# A nanobody against a TIGR04076 family protein

The target is a TIGR04076 family protein, or possibly one domain of it. The binding site spans several strands and the loops beside them, and the binder is a 126-residue nanobody.

Target sequence: MILTTIFLHRTLLFMKDDSDQFTLYDLRVDVVEGNQPMVCKHRLGTAFLVEGEDLVFPEGGRFSLYALAALLPLLPAKQRYTHAADWMTTDDDIACPDPNCGARFHIVRTGKRTFTHDQCTVVPMEDKHE

Starting nanobody: QVQLVESGGGLVQAGGSLRLSCAASGRTSSLYAMGWFRQAQGKEREFVATINLFSSRTYYTNSVKGRFTISRDDATNTVYLQMNSLKPEDTAIYYCAAMEITSFGPFSDTKAYDYWGQGTQVTVSS

Computed backbone of the complex, before any changes:
Amino acid sequence: MILTTIFLHRTLLFMKDDSDQFTLYDLRVDVVEGNQPMVCKHRLGTAFLVEGEDLVFPEGGRFSLYALAALLPLLPAKQRYTHAADWMTTDDDIACPDPNCGARFHIVRTGKRTFTHDQCTVVPMEDKHE
Amino acid sequence: QVQLVESGGGLVQAGGSLRLSCAASGRTSSLYAMGWFRQAQGKEREFVATINLFSSRTYYTNSVKGRFTISRDDATNTVYLQMNSLKPEDTAIYYCAAMEITSFGPFSDTKAYDYWGQGTQVTVSS
Repeated sequence: MILTTIFLHRTLLFMKDDSDQFTLYDLRVDVVEGNQPMVCKHRLGTAFLVEGEDLVFPEGGRFSLYALAALLPLLPAKQRYTHAADWMTTDDDIACPDPNCGARFHIVRTGKRTFTHDQCTVVPMEDKHE
Repeated sequence: QVQLVESGGGLVQAGGSLRLSCAASGRTSSLYAMGWFRQAQGKEREFVATINLFSSRTYYTNSVKGRFTISRDDATNTVYLQMNSLKPEDTAIYYCAAMEITSFGPFSDTKAYDYWGQGTQVTVSS
């Protein structure tokens, strides 16, 4: 009885550590050239990173407000797992909102980062989804 | 740390071809891009080409488009620069450079690159 209780307790402890964790992709957003010339001030290369909830810019970095607005709906989706058949998985170039500009924004998943629920939010986990 | 070793430089006649290699060793899983810069005597180091190691997307300075091709070997962390239709103006020391996945900036900017090779001389005679 005591040995069975200790064994069960150890098994629950190992399994519990994984149940409150999730992963997000780290992202990079590159400015790339499309089919027509760029007319914006962006330079080809990495403009910023996405790590968890943070946009990470270089010191003194600049990025178009309008380009960022076009990207914002896509970044949280790109950070999550997407099915192989999902166009969110296959499509990673975003057009500049200026129809006269050939700039494109290339979103690259570069790695994974593990988060623990209670380090991200004060809202308790609910078990009703099982 | 990452170390970069270039090879393949040399003397070639105008109109000829040469292939440069850059092997990366060390913590190469942290690299985002690898590329080539060149420096002619008395000039600043200038961008030639870069390849994104995640997407294989390639970038070239205008003066080499259609003549130079950057590529990589999936298995070996080695990047190649195939240089065709070489001109005397292509004479320079060619440097391999690598960008960390946490670095920013234009691919044409030397400050965007965290690791550099020792360089290899390419000389194009007329």

All structures and binding changes here come from a model's predictions, with nothing measured. Numbering runs sequentially along each chain, without an antibody scheme, and every substitution is in the nanobody.

At the start, CDR1 and CDR2 face target strand residues including D30, V32, D93, V108 and T110. CDR3 runs past target R28 and along the stretch from R43 to T46, reaching L49, V56, F57 and P58. Each variant is built on the best design so far and compared with it.

## Along the target's strands

What do N52V and R57N do in CDR2?

Result: Computed binding goes down. Nanobody N52 only grazed target D30, H106 and V108, while R57 lay against V32 and formed a salt bridge with D93. The variant has no reliable pose, so losing that charge pair is only a possible cause.

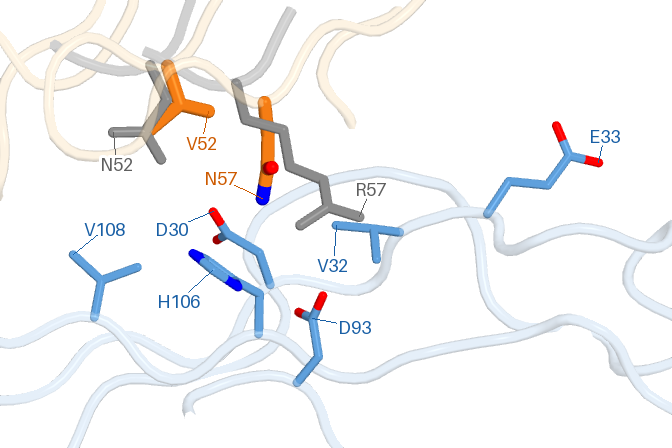
R57N and N52V near target D30, V32 and D93, with old side chains gray, new ones orange and target residues blue. In every panel, a dashed line is a polar contact in that particular model; the text goes by what most predictions agree on, which may be fewer bonds.

How does the CDR2 pair F54V and R57Y fare?

Result: It ranks about the same and is not kept. The smaller V54 holds target V108 but loses T110. Y57 keeps target V32, adds H106 and trades the D93 salt bridge for a hydrogen bond, so gains and losses may cancel.

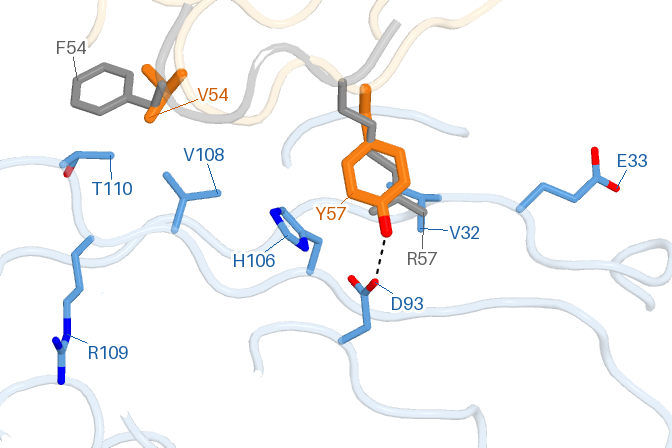
R57Y and F54V with target V32, D93, H106, V108 and T110.

What follows from Y32L in CDR1 and I101W in CDR3?

Result: A much weaker binder is expected. Nanobody Y32 covered target R28, D30, V108 and T110 and hydrogen-bonded to D30, while the I101 backbone bonded to R28. Leucine lacks the hydroxyl and tryptophan adds bulk, but without a dependable pose neither can be singled out.

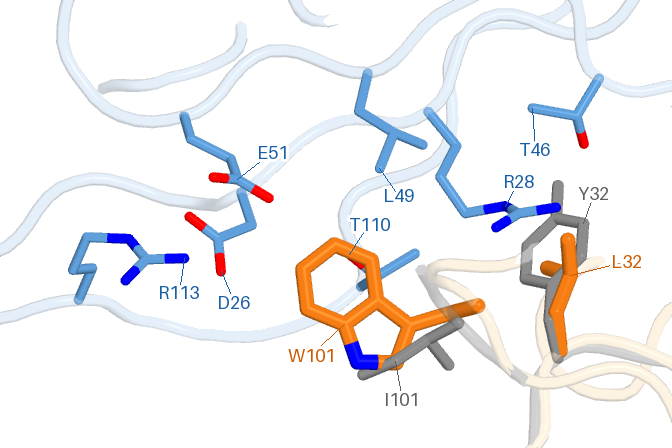
Y32L and I101W laid onto the earlier design's pose, near target R28, L49 and T110.

## CDR3 and the neighboring CDR2

What happens with I101N and S108D in CDR3?

Result: Computed binding is essentially unchanged, and the starting design stays. N101 keeps the bond to target R28, which uses the nanobody's backbone. D108 turns a hydrogen bond with target R43 into a salt bridge, with no net benefit to the pair.

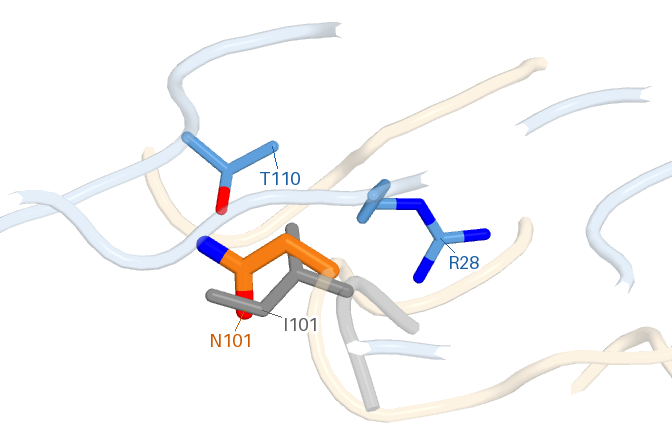
I101N beside target R28 and T110.

How do F54Y in CDR2 and F104L in CDR3 compare?

Result: The variant ranks higher and becomes the best design so far. Y54 covers target V108 and T110 as phenylalanine did. L104 keeps target L49, V56, F57 and P58 and exchanges T46 for F48. Leucine may fit this hydrophobic patch better, though either substitution could be responsible.

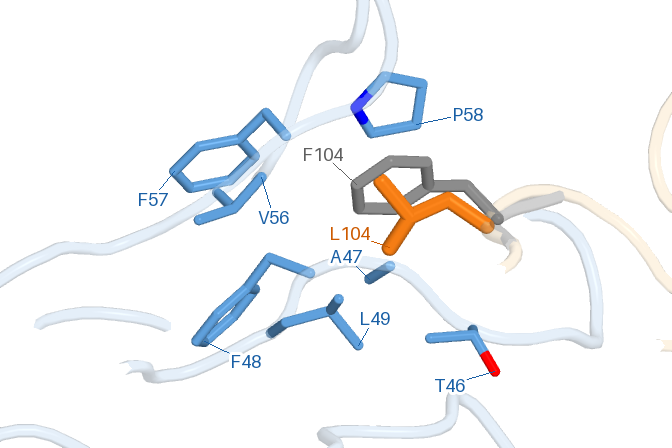
F104L among target F48, L49, V56, F57 and P58.

With Y54 and L104 in place, what do I101Q and S108D do?

Result: By the model, this variant is less likely to bind. Q101 retains the backbone bond to target R28, and D108 again forms a salt bridge with R43. These contacts do not explain the drop.

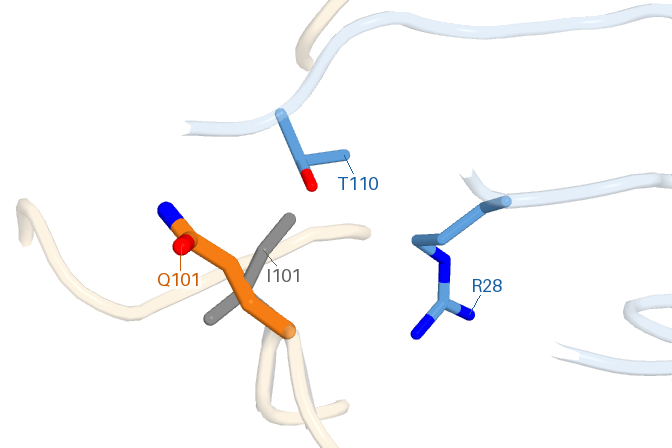
I101Q next to target R28 and T110.

What is the effect of N52K and Y59F in CDR2?

Result: Computed binding falls sharply. In the best design so far, N52 hydrogen-bonds to target D30 and Y59 rests on V32 and L44. Lysine could in principle pair with D30 but may be too long for the space. The model cannot place the variant reliably enough to tell.

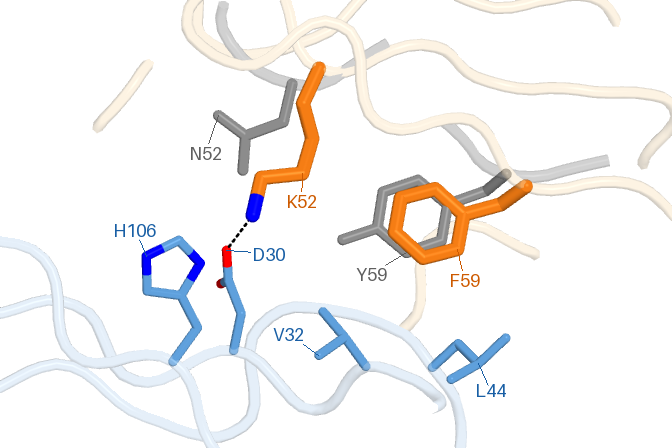
Y59F and N52K near target D30, V32, L44 and H106.

Where do Y59G in CDR2 and I101F in CDR3 rank?

Result: They rank far lower, and the pose is uncertain. Glycine removes the ring that lay on target V32 and L44, while phenylalanine adds bulk where the nanobody's backbone met R28. Either change could unsettle the interface.

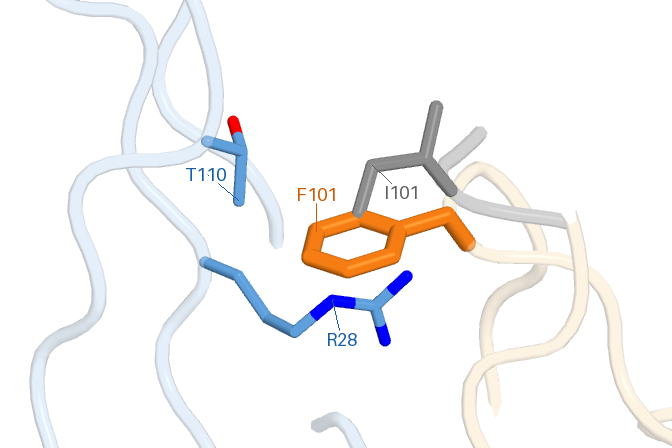
I101F with target R28 and T110.

What do T102V and L104Q do in CDR3?

Result: The variant is expected to be a weaker binder. Nanobody T102 brushed target R28 and L49, and V102 brushes only L49. Q104 keeps target L49 and P58 but loses F48, V56 and F57, suggesting that a polar amide suits this greasy patch poorly.

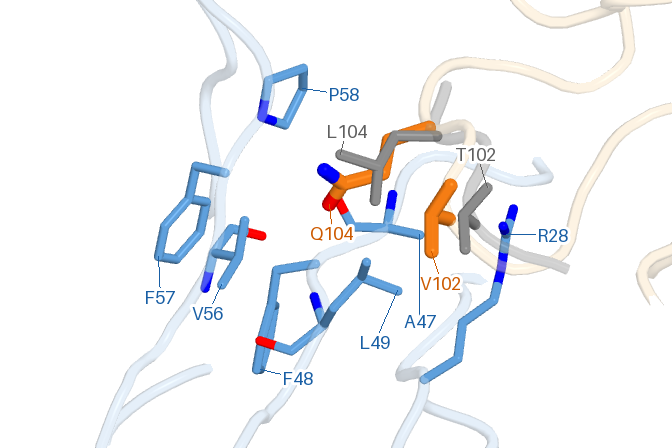
L104Q and T102V near target R28, L49, V56, F57 and P58.

## The CDR1 loop

How does the nanobody respond to S29D and L31I?

Result: Computed binding holds about level, and neither substitution is carried forward. Neither position makes steady contact with the target before or after, which fits the lack of change.

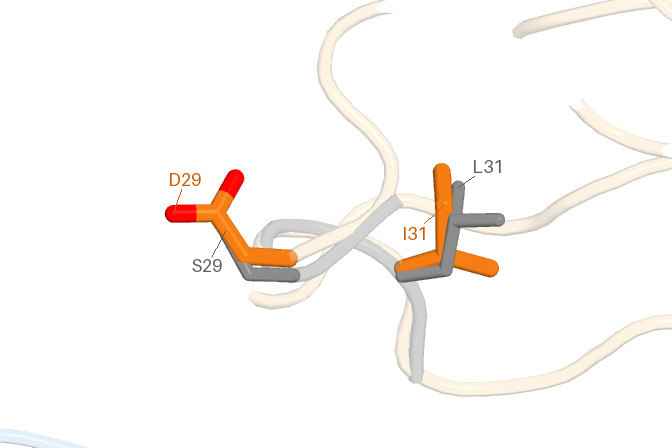
S29D and L31I, with no target residue close enough to draw.

## CDR3 along target L44 and G45

What comes of I101E and F107Y in CDR3?

Result: The model makes binding much less likely. E101 keeps the backbone bond to target R28. Like F107, Y107 lies on target G45 and bonds backbone to backbone with L44, and it adds a hydrogen bond to D30. The contacts leave the loss unexplained.

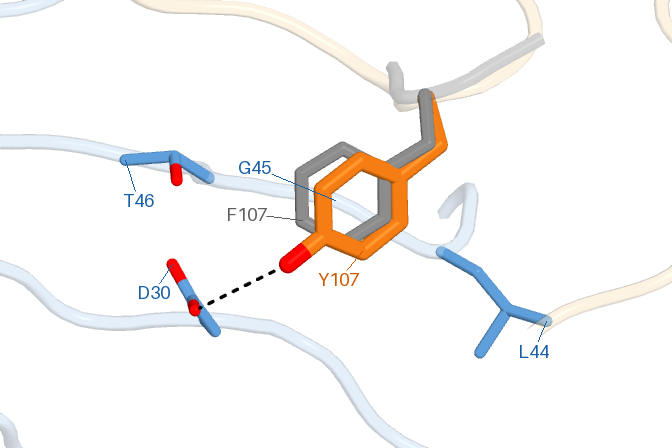
F107Y beside target D30, L44, G45 and T46.

What if F107Y is paired with L104F instead?

Result: The variant ranks lower. The restored F104 gains target T46 but gives up F48 and V56. Y107 keeps its backbone bond and lies against target L44 and G45. This fits a preference for leucine at 104, although tyrosine may share the blame.

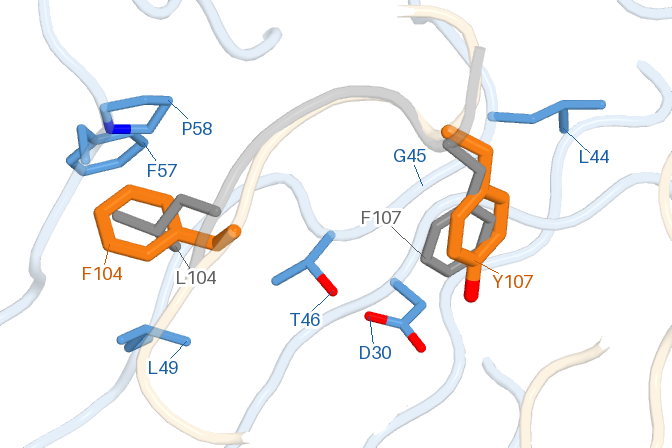
L104F and F107Y with target L44, G45, L49, F57 and P58.

How do Y32H in CDR1 and F107W in CDR3 fare?

Result: The ranking hardly moves, so the pair is not kept. Nanobody H32 touches only target R28, losing D30 and T110. Also gone are the N52 bond to target D30, the S103 bond to R28 and the Y54 contact with T110. W107 keeps its backbone bond and spreads over target D30, V32, L44 and G45, which may compensate.

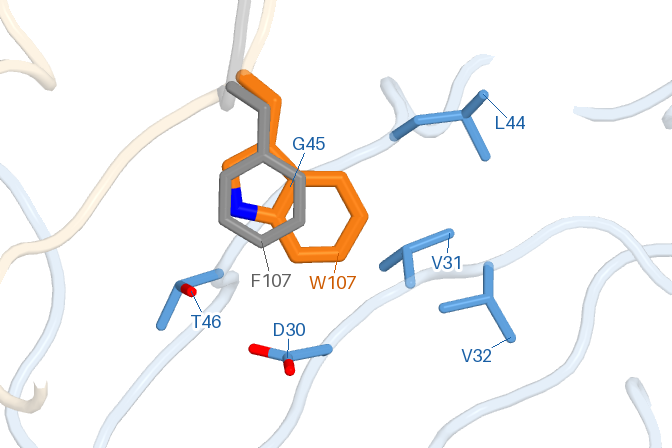
F107W against target D30, V32, L44 and G45.

What do L104M and F107L do in CDR3?

Result: Computed binding drops. M104 keeps all of leucine's contacts and adds target T46. L107 retains the backbone bond and touches target L44 and G45, but nanobody N52 loses its bond to D30. A flat ring may sit better than a branched chain over a glycine.

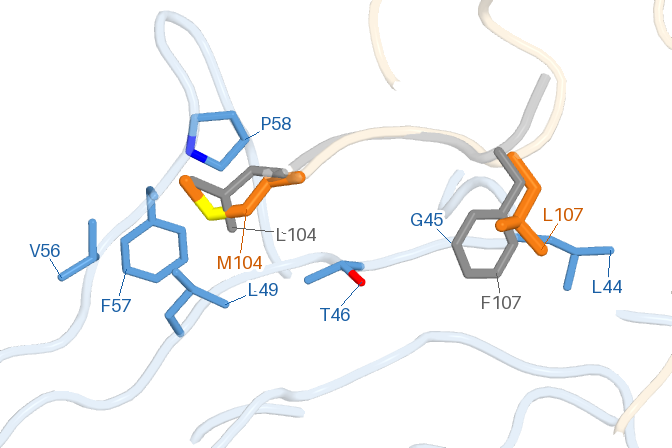
L104M and F107L with target L44, G45, T46, L49 and F57.

And if F107L comes with T102F?

Result: A far weaker binder is predicted. F102 now presses on target L49, nanobody S55 gains H106 and L104 gains A47. However, L107 and G105 lose their backbone bonds to target L44 and T46, and N52 loses its bond to D30. The extra packing appears not to repay the lost backbone pairing.

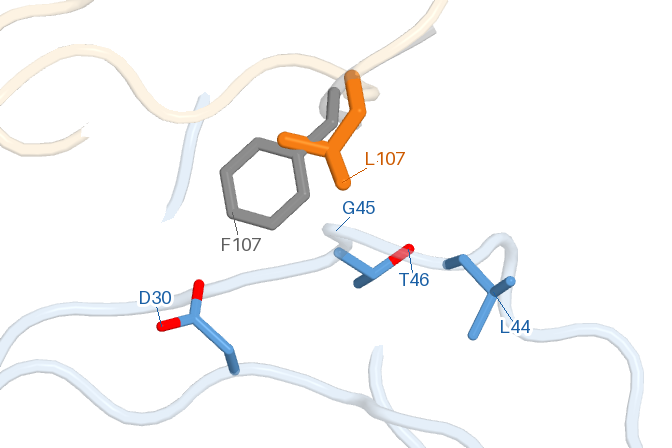
F107L near target D30, L44, G45 and T46.

## CDR1 and the flanks of CDR3

What is the effect of L31I in CDR1 with E100D in CDR3?

Result: Computed binding goes up, and this becomes the best design so far. Nanobody I31 has no steady target contact, and D100, like glutamate, only grazes target R28, so contacts do not explain the gain. L31I changed little alongside S29D, which hints at the shorter acid without isolating it.

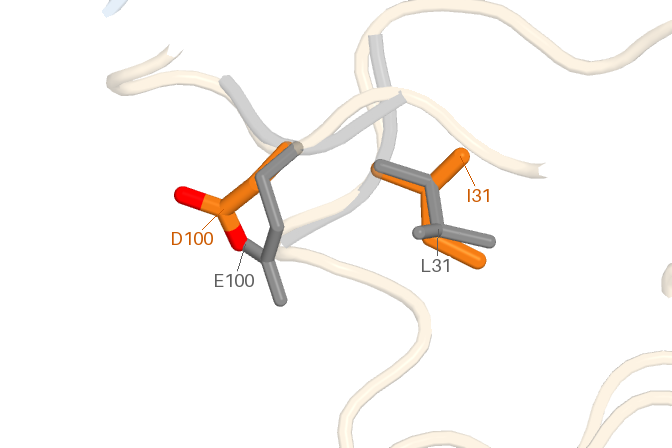
E100D and L31I, with no target residue near enough to show.

How do F107I and S108D in CDR3 compare?

Result: The variant ranks far lower. I107 loses the backbone bond to target L44 and only skims L44 and G45. Nanobody Y32 and Y54 lose target T110, and N52 loses D30. D108 forms its salt bridge with target R43 and L104 gains A47, but these apparently cannot make up for the looser fit.

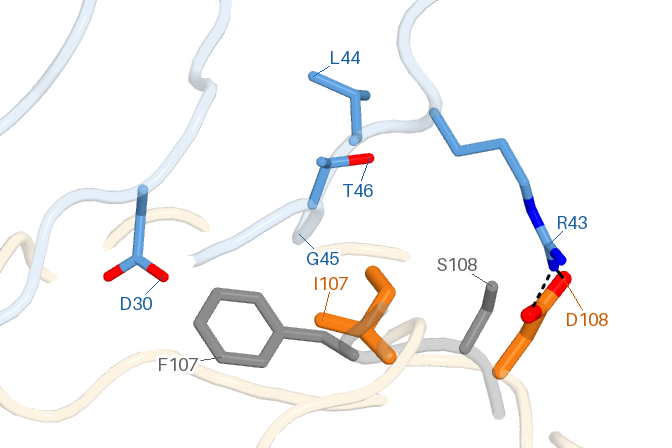
F107I and S108D with target R43, L44, G45 and T46.

## The whole interface

The best design overall carries L31I, F54Y, E100D and F104L. It ranks far above the start, and the model is moderately confident in its interface.

Final nanobody: QVQLVESGGGLVQAGGSLRLSCAASGRTSSIYAMGWFRQAQGKEREFVATINLYSSRTYYTNSVKGRFTISRDDATNTVYLQMNSLKPEDTAIYYCAAMDITSLGPFSDTKAYDYWGQGTQVTVSS

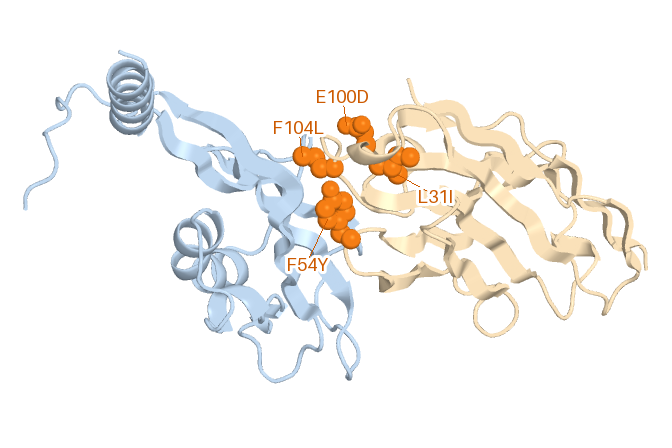
The final complex, with the target pale blue, the nanobody pale orange and side chains that differ from the start as orange spheres.

The predictions favor a CDR3 held by backbone bonds, from nanobody 101 and 103 to target R28, from G105 to T46 and from F107 to L44. They favor leucine at 104 for the target's hydrophobic L49, V56, F57 and P58 patch, and phenylalanine at 107 over G45, with tryptophan tolerated in one pairing.

On the strands, the favored design sets nanobody Y32 and N52 against target D30, Y54 over V108 and T110, R57 opposite D93 and Y59 on L44. It keeps I31 and D100 at the rim.

Because substitutions came in pairs, the cautions are inferences. The predictions disfavor glutamine at 104, leucine, isoleucine or tyrosine at 107, large rings at 101 or 102, and valine or lysine at 52. Nor is a new salt bridge enough, as no variant pairing D108 with target R43 ranks higher.